# Exploring mutations in a minibinder for an oxytetracycline resistance protein

The target is the tr-type G domain of the oxytetracycline resistance protein from Streptomyces rimosus.

Target sequence: MNKLNLGILAHVDAGKTSLTERLLHRTGVIDEVGSVDAGTTTTDSMELERQRGITIRSAVATFVLDDLKVNLIDTPGHSDFISEVERALGVLDGAVLVVSAVEGVQPQTRILMRTLRRLGIPTLVFVNKIDRGGARPDGVLREIRDRLTPAAVALSAVADAGTPRARAIALGPDTDPDFAVRVGELLADHDDAFLTAYLDEEHVLTEKEYAEELAAQTARGLVHPVYFGSALTGEGLDHLVHGIRELLPSVH

Starting binder sequence: SLEEEIEKLEKNIELLKKFIEKFKAKIASGVLDEEEVEILKRKIALAERRIIEREIKIKELEAQ

The two are predicted to dock like this:
């Protein structure tokens, strides 16, 4: 079974805890998220310390996504403890950086993203709280591109933002007429073989080809996929889970 | 080798130039609507940018 050491990172109030609880509840691995501090993570934490030669201060849980075993590693949310965050991040194979659709990119968010990029940790961005009054997903996406990573790639969109009926809509080459311009051009900047396929009028890039290239560039830290959703309502969580399984590099 | 890397970059540049000429000819033919023309113009700009990047890389390699 492939394994993934995953971190969920967020500024205060972006919804890290709610997202974590929703993921654990969705997978059905545990019935009580409150036991996250101790349960099955004790044995896995000791094994990680032996394999990595580091002290792991806390592990949250282990859960399974189809054929992928995810070790969720607790990371400090405080900017005052960046050295502790950096040590915890050393065991990660991938990360989810949580940003609020209401508050947008915060100073702590920038510090976390800078650290993730310096350490070469493949990162997905989850824009949470699309259902909350004042949610501004398009504006927050622009902030992400401007302040965190110019290679942010939205893989979902939001309908009815700022209402209880807010929905996340998956984006792909078959359903989004602008996908080639938004995603294809970005990917083509980093890979000559992909660029050739992108320019070839006789080659229609498939969803599989896009997914494979997205995964490859995400693993190299060249692009950062963005998903929208709500930990409160569960909206968009399936898209994020799909991204974790398909775009973050696992270890056999 | 260094010579093999430069040759690969030169072949990529030649291929990109062929795409550019093909797209320019299609635009000049007058059979495309405005949206189709804009798509091809974007592809031309992308290919031109990548040619410049490769030309710079070749010069860097030749200076080694």
């Amino acid at each position: 079974m492939n394994k993934l050491n995953l971190g969920i990172l967020a500024h205060v109030d972006a919804g890290k805890t709610s997202l974590t609880e929703r993921l654990l509840h969705r997978t059905g691995v545990i019935d009580e998220v409150g036991s996250v501090d101790a349960g099955t993570t004790t044995t896995d934490s000791m094994e990680l310390e032996r394999q990595r030669g580091i002290t792991i201060r806390s592990a949250v849980a282990t859960f399974v996504l189809d054929d992928l075993k995810v070790n969720l590693i607790d990371t400090p949310g405080h900017s005052d403890f960046i050295s502790e965050v950096e040590r915890a991040l050393g065991v990660l194979d991938g990360a989810v950086l949580v940003v609020s659709a209401v508050e947008g990119v915060q100073p702590q968010t920038r510090i976390l993203m800078r650290t993730l990029r310096r350490l070469g940790i493949p990162t997905l961005v989850f824009v949470n709280k699309i259902d909350r009054g004042g949610a501004r997903p398009d504006g927050v996406l622009r902030e992400i591109r401007d302040r965190l990573t110019p290679a942010a790639v939205a893989l979902s969109a939001v309908a009815d933002a700022g209402t209880p009926r807010a929905r996340a809509i998956a984006l792909g080459p078959d359903t989004d007429p602008d996908f080639a311009v938004r995603v294809g051009e970005l990917l083509a900047d980093h890979d000559d073989a992909f660029l050739t396929a992108y320019l070839d009028e006789e080659h229609v890039l498939t969803e599989k080809e896009y997914a494979e290239e997205l995964a490859a560039q995400t693993a190299r830290g060249l692009v950062h996929p963005v998903y929208f959703g709500s930990a409160l309502t569960g909206e968009g969580l399936d898209h994020l889970v799909h991204g974790i399984r398909e775009l973050l590099p696992s270890v056999h | 080798s260094l010579e093999e890397e430069i040759e690969k970059l030169e072949k990529n540049i030649e291929l990109l130039k062929k795409f550019i000429e093909k797209f320019k000819a299609k635009i000049a033919s007058g059979v495309l609507d405005e949206e189709e023309v804009e798509i091809l113009k974007r592809k031309i700009a992308l290919a031109e940018r990548r040619i410049i990047e490769r030309e710079i890389k070749i010069k860097e390699l030749e200076a080694q």

All structures here are modeled, so read every effect on binding as a prediction rather than a measurement.

## Variant 1

What happens when the binder takes K to R at position 26, A to D at 47 and R to Q at 49?

Prediction: The mutations are computed to be highly unfavorable, so the starting design remains the template, the best design so far and the basis for the next variant. No reliable bound arrangement emerges. In the template, binder K26 on helix 1 and R49 on helix 2 form salt bridges with target E201 and D189, respectively, while binder A47 grazes target L199. Removing a positive charge and adding a negative one probably suits this acidic surface poorly.

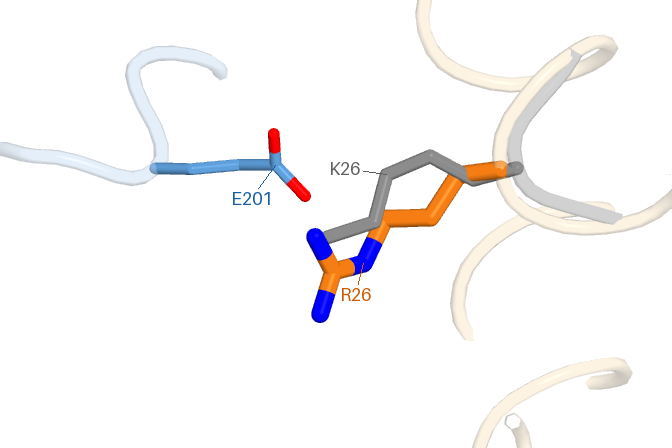
K to R at position 26, overlaid on the template's pose near target E201, with the old side chain gray, the new one orange and the target blue. Each close-up shows one of several predicted models, with close polar atoms joined by dashes; the text counts only contacts that most of the models share.

## Variant 2

What follows from L to A at position 15, K to L at 22 and R to Q at 50?

Prediction: Computed binding is essentially unchanged, and the template stays. Binder R50 hydrogen-bonds to the backbone of target A188 and D189, rests against D189 and L195, and pairs with D192. Glutamine gives up the charge pairing but still hydrogen-bonds to D189 and touches L195, which may soften the loss. Binder position 22 loses its salt bridge to target E201, and positions 15 and 19 lose touch with target T196, at no evident net cost.

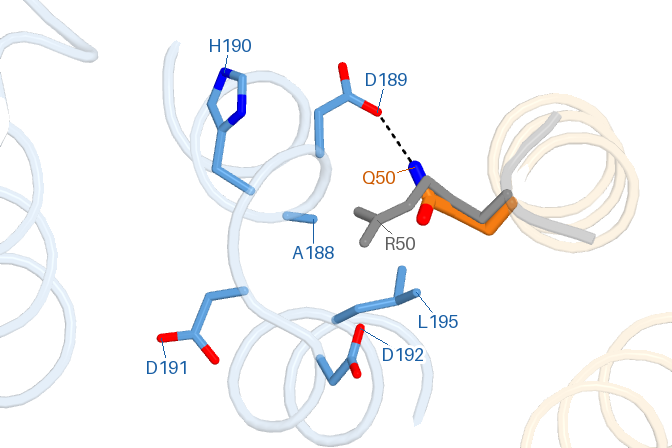
R to Q at position 50, with target A188, D189, D192 and L195.

## Variant 3

How does the binder fare with F to W at position 19, R to I at 42 and R to K at 50?

Prediction: This set is predicted to weaken binding sharply and is dropped. The binder cannot be placed with confidence. Binder F19 originally lies against target T196, L199 and D200, where tryptophan may be too bulky. Isoleucine cannot reproduce binder R42's salt bridge to target E185, and lysine offers fewer hydrogen-bonding groups than R50. Any of these could contribute.

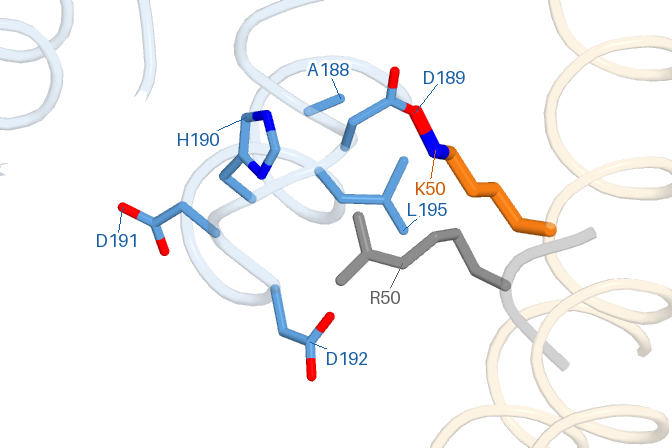
R to K at position 50, beside target A188, D189, D192 and L195.

## Variant 4

What do F to H at position 19 and R to K at 49 do?

Prediction: The predicted effect is negative, leaving the template as it is. Binder K49 preserves the salt bridge to target D189. Binder H19, smaller and more polar than phenylalanine, keeps target L199 but loses T196 and D200. Reduced packing is a possible cause, though neither mutation is tested alone.

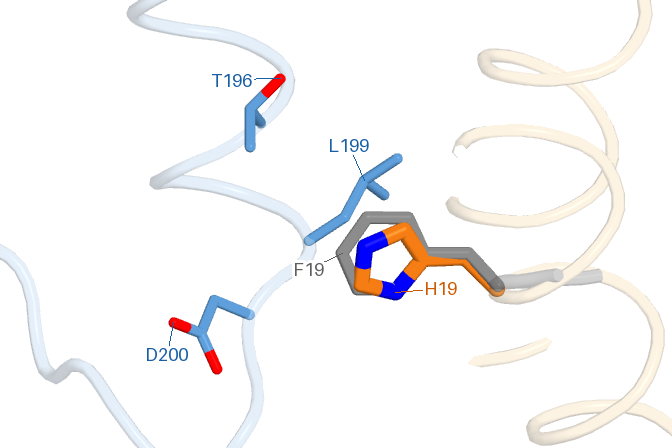
F to H at position 19, with target T196, L199 and D200.

## Variant 5

What if E to R at position 10 accompanies F to H at 19?

Prediction: The pair is predicted to diminish binding and is not kept. Binder E10 has no lasting target contact in the template, and the variant yields no trustworthy pose. The histidine shared with variant 4 is a suspect, but there are no new contacts to confirm this.

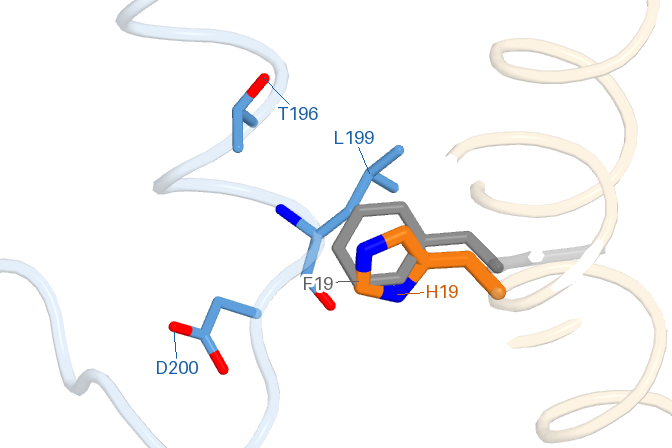
F to H at position 19, near target T196, L199 and D200.

## Variant 6

What comes of N to L at position 12, F to H at 19 and R to K at 49?

Prediction: Together they are predicted to boost binding greatly, and this variant becomes the template. On helix 1, binder N12's hydrogen bond to target D192 gives way to leucine packing against the same residue, and binder L15 settles onto target T196. Binder H19 contacts only target L199, and binder K49 hardly reaches target D189. Binder K22's salt bridge and K43's hydrogen bond to the target Y198 backbone disappear.

Only position 12 separates this design from variant 4, so leucine earns the credit in this background. It may extend the nonpolar face formed by binder L15 and L16, and it generally favors a helix more than asparagine does.

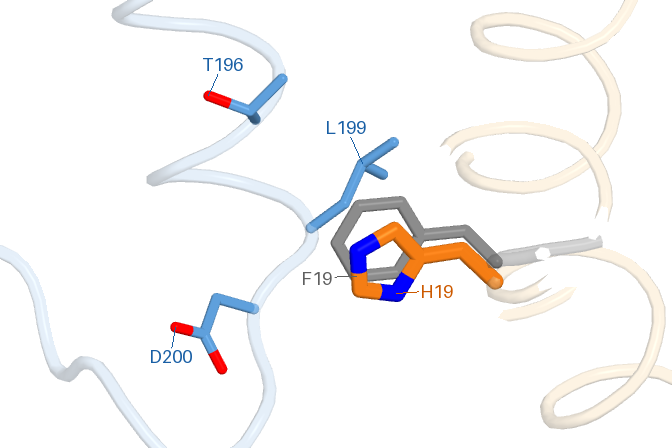
F to H at position 19, alongside target T196, L199 and D200.

## Variant 7

How do K to R at position 17 and E to A at 35 affect the complex?

Prediction: The predicted effect is neutral, and neither mutation is adopted. These binder positions, one on each helix, make no persistent target contact before or after, which fits the result.

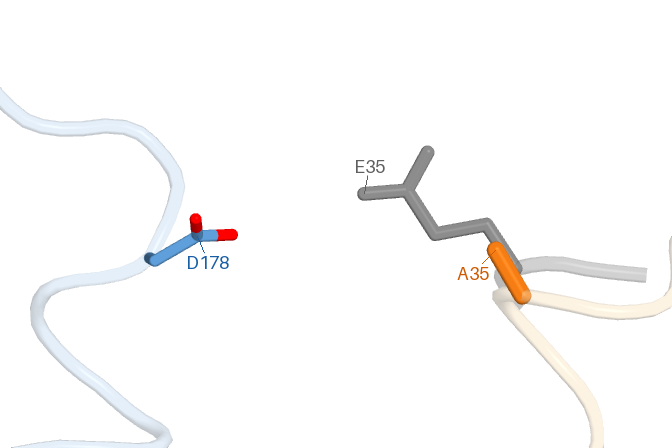
E to A at position 35, with target D178.

## Variant 8

What is the effect of L to T at position 15 and R to W at 50?

Prediction: The pair is predicted to destabilize the complex severely, so the template stands. Binder W50 touches target A188, L195, Y198 and L199 and hydrogen-bonds to D189, but loses arginine's salt bridge to D192. Binder K43 and L46 stop packing against target Y198, L46 also leaves target L195, and binder E53 sits near the like-charged target D189. The large ring plausibly displaces its neighbors. Position 15 also loses target T196, so the causes cannot be separated.

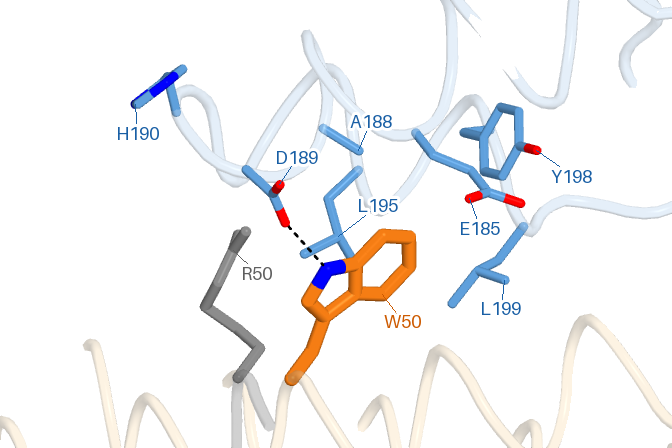
R to W at position 50, among target A188, D189, L195, Y198 and L199.

## Variant 9

Where do L to F at position 15 and L to E at 46 lead?

Prediction: The combination is computed to be very unfavorable and is set aside. Its pose is uncertain. In the template, binder L46 nestles against target L195 and Y198, so glutamate would probably put a negative charge on a nonpolar patch flanked by acids. Phenylalanine at 15 might also crowd target T196.

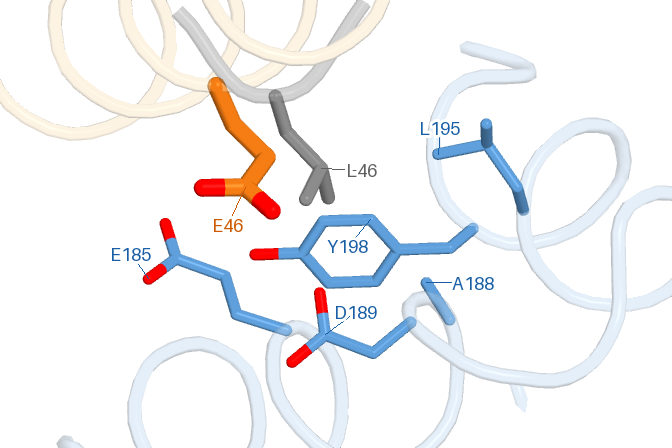
L to E at position 46, with target E185, A188, D189, L195 and Y198.

## Variant 10

What about K to Y at position 43 and R to F at 54?

Prediction: The predicted effect is strongly negative, and the template is retained. No dependable complex is modeled. Binder K43 normally lies along target Y198 and L199, while binder R54 forms a salt bridge with target D192. The aromatic replacements remove positive charge from helix 2, likely reducing its attraction to the acidic site.

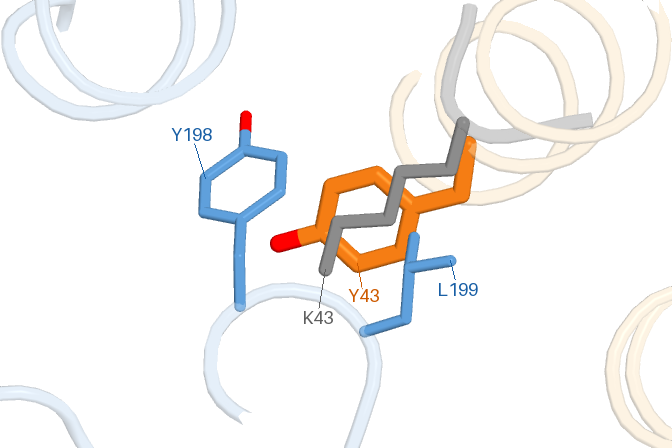
K to Y at position 43, beside target Y198 and L199.

## Variant 11

How does binding respond to H to L at position 19, F to K at 23 and R to K at 42?

Prediction: These mutations are predicted to diminish binding greatly and are discarded. Binder K23 trades packing against target L199 and E201 for a hydrogen bond to the L199 backbone and a salt bridge with E201. However, binder L19 only skims L199, and binder K42 loses arginine's contacts with target V181 and E185. Binder R50 also loses its backbone hydrogen bonds and salt bridge. Losses across the interface seem to outweigh the local gain.

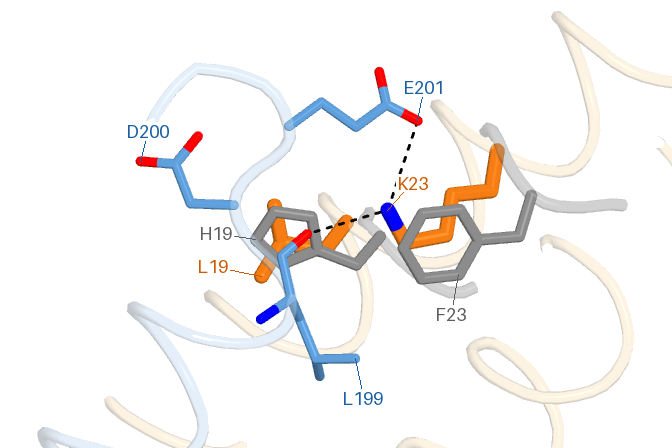
F to K at position 23 and H to L at position 19, with target L199, D200 and E201.

## Variant 12

What results from L to N at position 12, K to N at 26 and I to Y at 39?

Prediction: The variant is predicted to weaken binding substantially, so the template holds. With no credible pose, only the old contacts offer clues. The mutations undo the helpful leucine of variant 6, remove the charge that pairs binder K26 with target E201, and enlarge a side chain that brushes target V181.

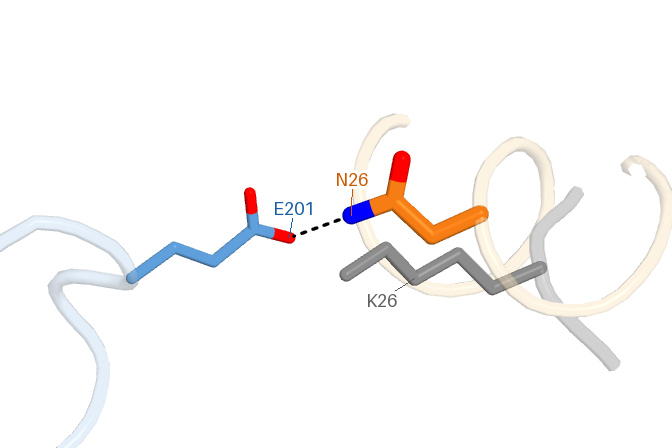
K to N at position 26, near target E201.

## Variant 13

What happens with L to T at position 15 and F to L at 23?

Prediction: The pair is predicted to strengthen binding, and the variant becomes the template. Binder T15 keeps the packing against target T196, whereas binder L23 only grazes target L199 and E201, where phenylalanine packed. Binder K43 regains its hydrogen bond to the target Y198 backbone. Smaller side chains may let the helices seat better, but neither mutation can be credited alone. Since T15 also appears in variant 8, tryptophan looks the likelier problem there.

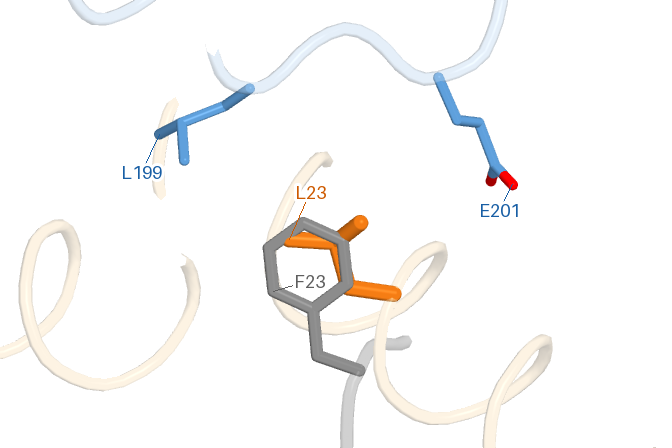
F to L at position 23, with target L199 and E201.

## Variant 14

What do L to I at position 2, I to L at 39 and A to G at 45 bring?

Prediction: Binding is computed to stay about level, and the template is unchanged. Binder positions 2 and 45 make no steady target contact. Binder L39 lightly touches target V181, as isoleucine does, and now Y198 too. Binder L46 shifts from target L195 to E185, apparently without net benefit.

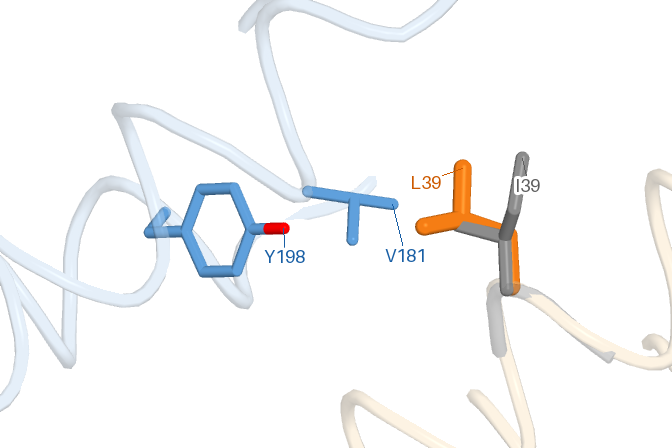
I to L at position 39, beside target V181 and Y198.

## Variant 15

How does the design fare with S to T at position 29 and E to A at 35?

Prediction: Little change in binding is predicted, so neither mutation is carried forward. Neither position engages the target steadily, before or after. Elsewhere, binder R42 gains packing against target V181 while binder T15 loses target T196, possibly an even trade.

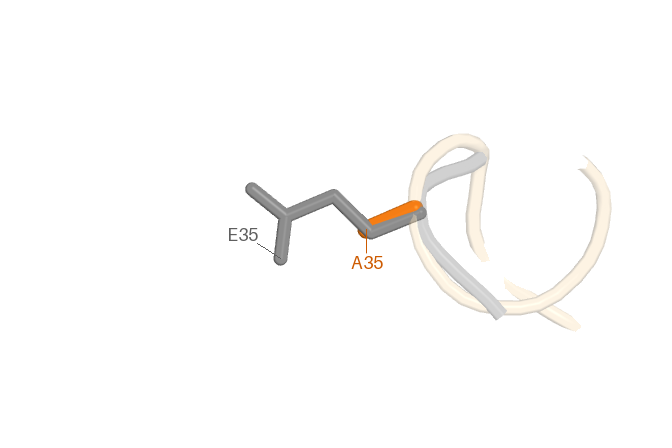
E to A at position 35, with no target residue near enough to draw.

## What the predictions favor

The best design overall is variant 13, predicted to bind far better than the start, with a confidently modeled interface. It carries N to L at position 12, L to T at 15, F to H at 19, F to L at 23 and R to K at 49.

Final binder sequence: SLEEEIEKLEKLIETLKKHIEKLKAKIASGVLDEEEVEILKRKIALAEKRIIEREIKIKELEAQ

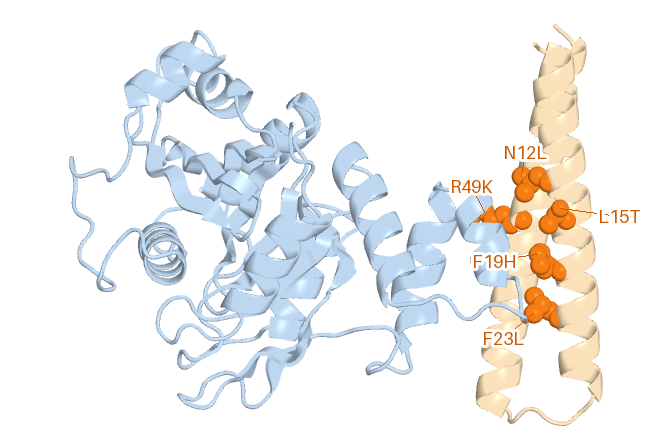
The final complex, with the target pale blue, the binder pale orange and side chains that differ from the start as orange spheres.

The predictions favor modestly sized side chains over the target's nonpolar patch. Binder L16 and L46 cover target L195, L46 also meets target Y198, binder T15 rests on target T196, and binder H19 lies against target L199 and D200. Leucine at 12, against target D192, is the best-supported single choice. H19 and K49 accompany it without evidence of a benefit of their own.

Around this patch, the models favor long, positive side chains. Binder K26 pairs with target E201, R42 with target E185, and R50 and R54 with target D192, while K43 and R50 hydrogen-bond to the target backbone. Not every salt bridge appears essential, as variant 2 shows.

The combinations predicted to do harm suggest avoiding acids at binder positions 46 and 47, large aromatics at 43, 50 and 54, and loss of charge at 26 or 42, although none of these mutations is tested alone.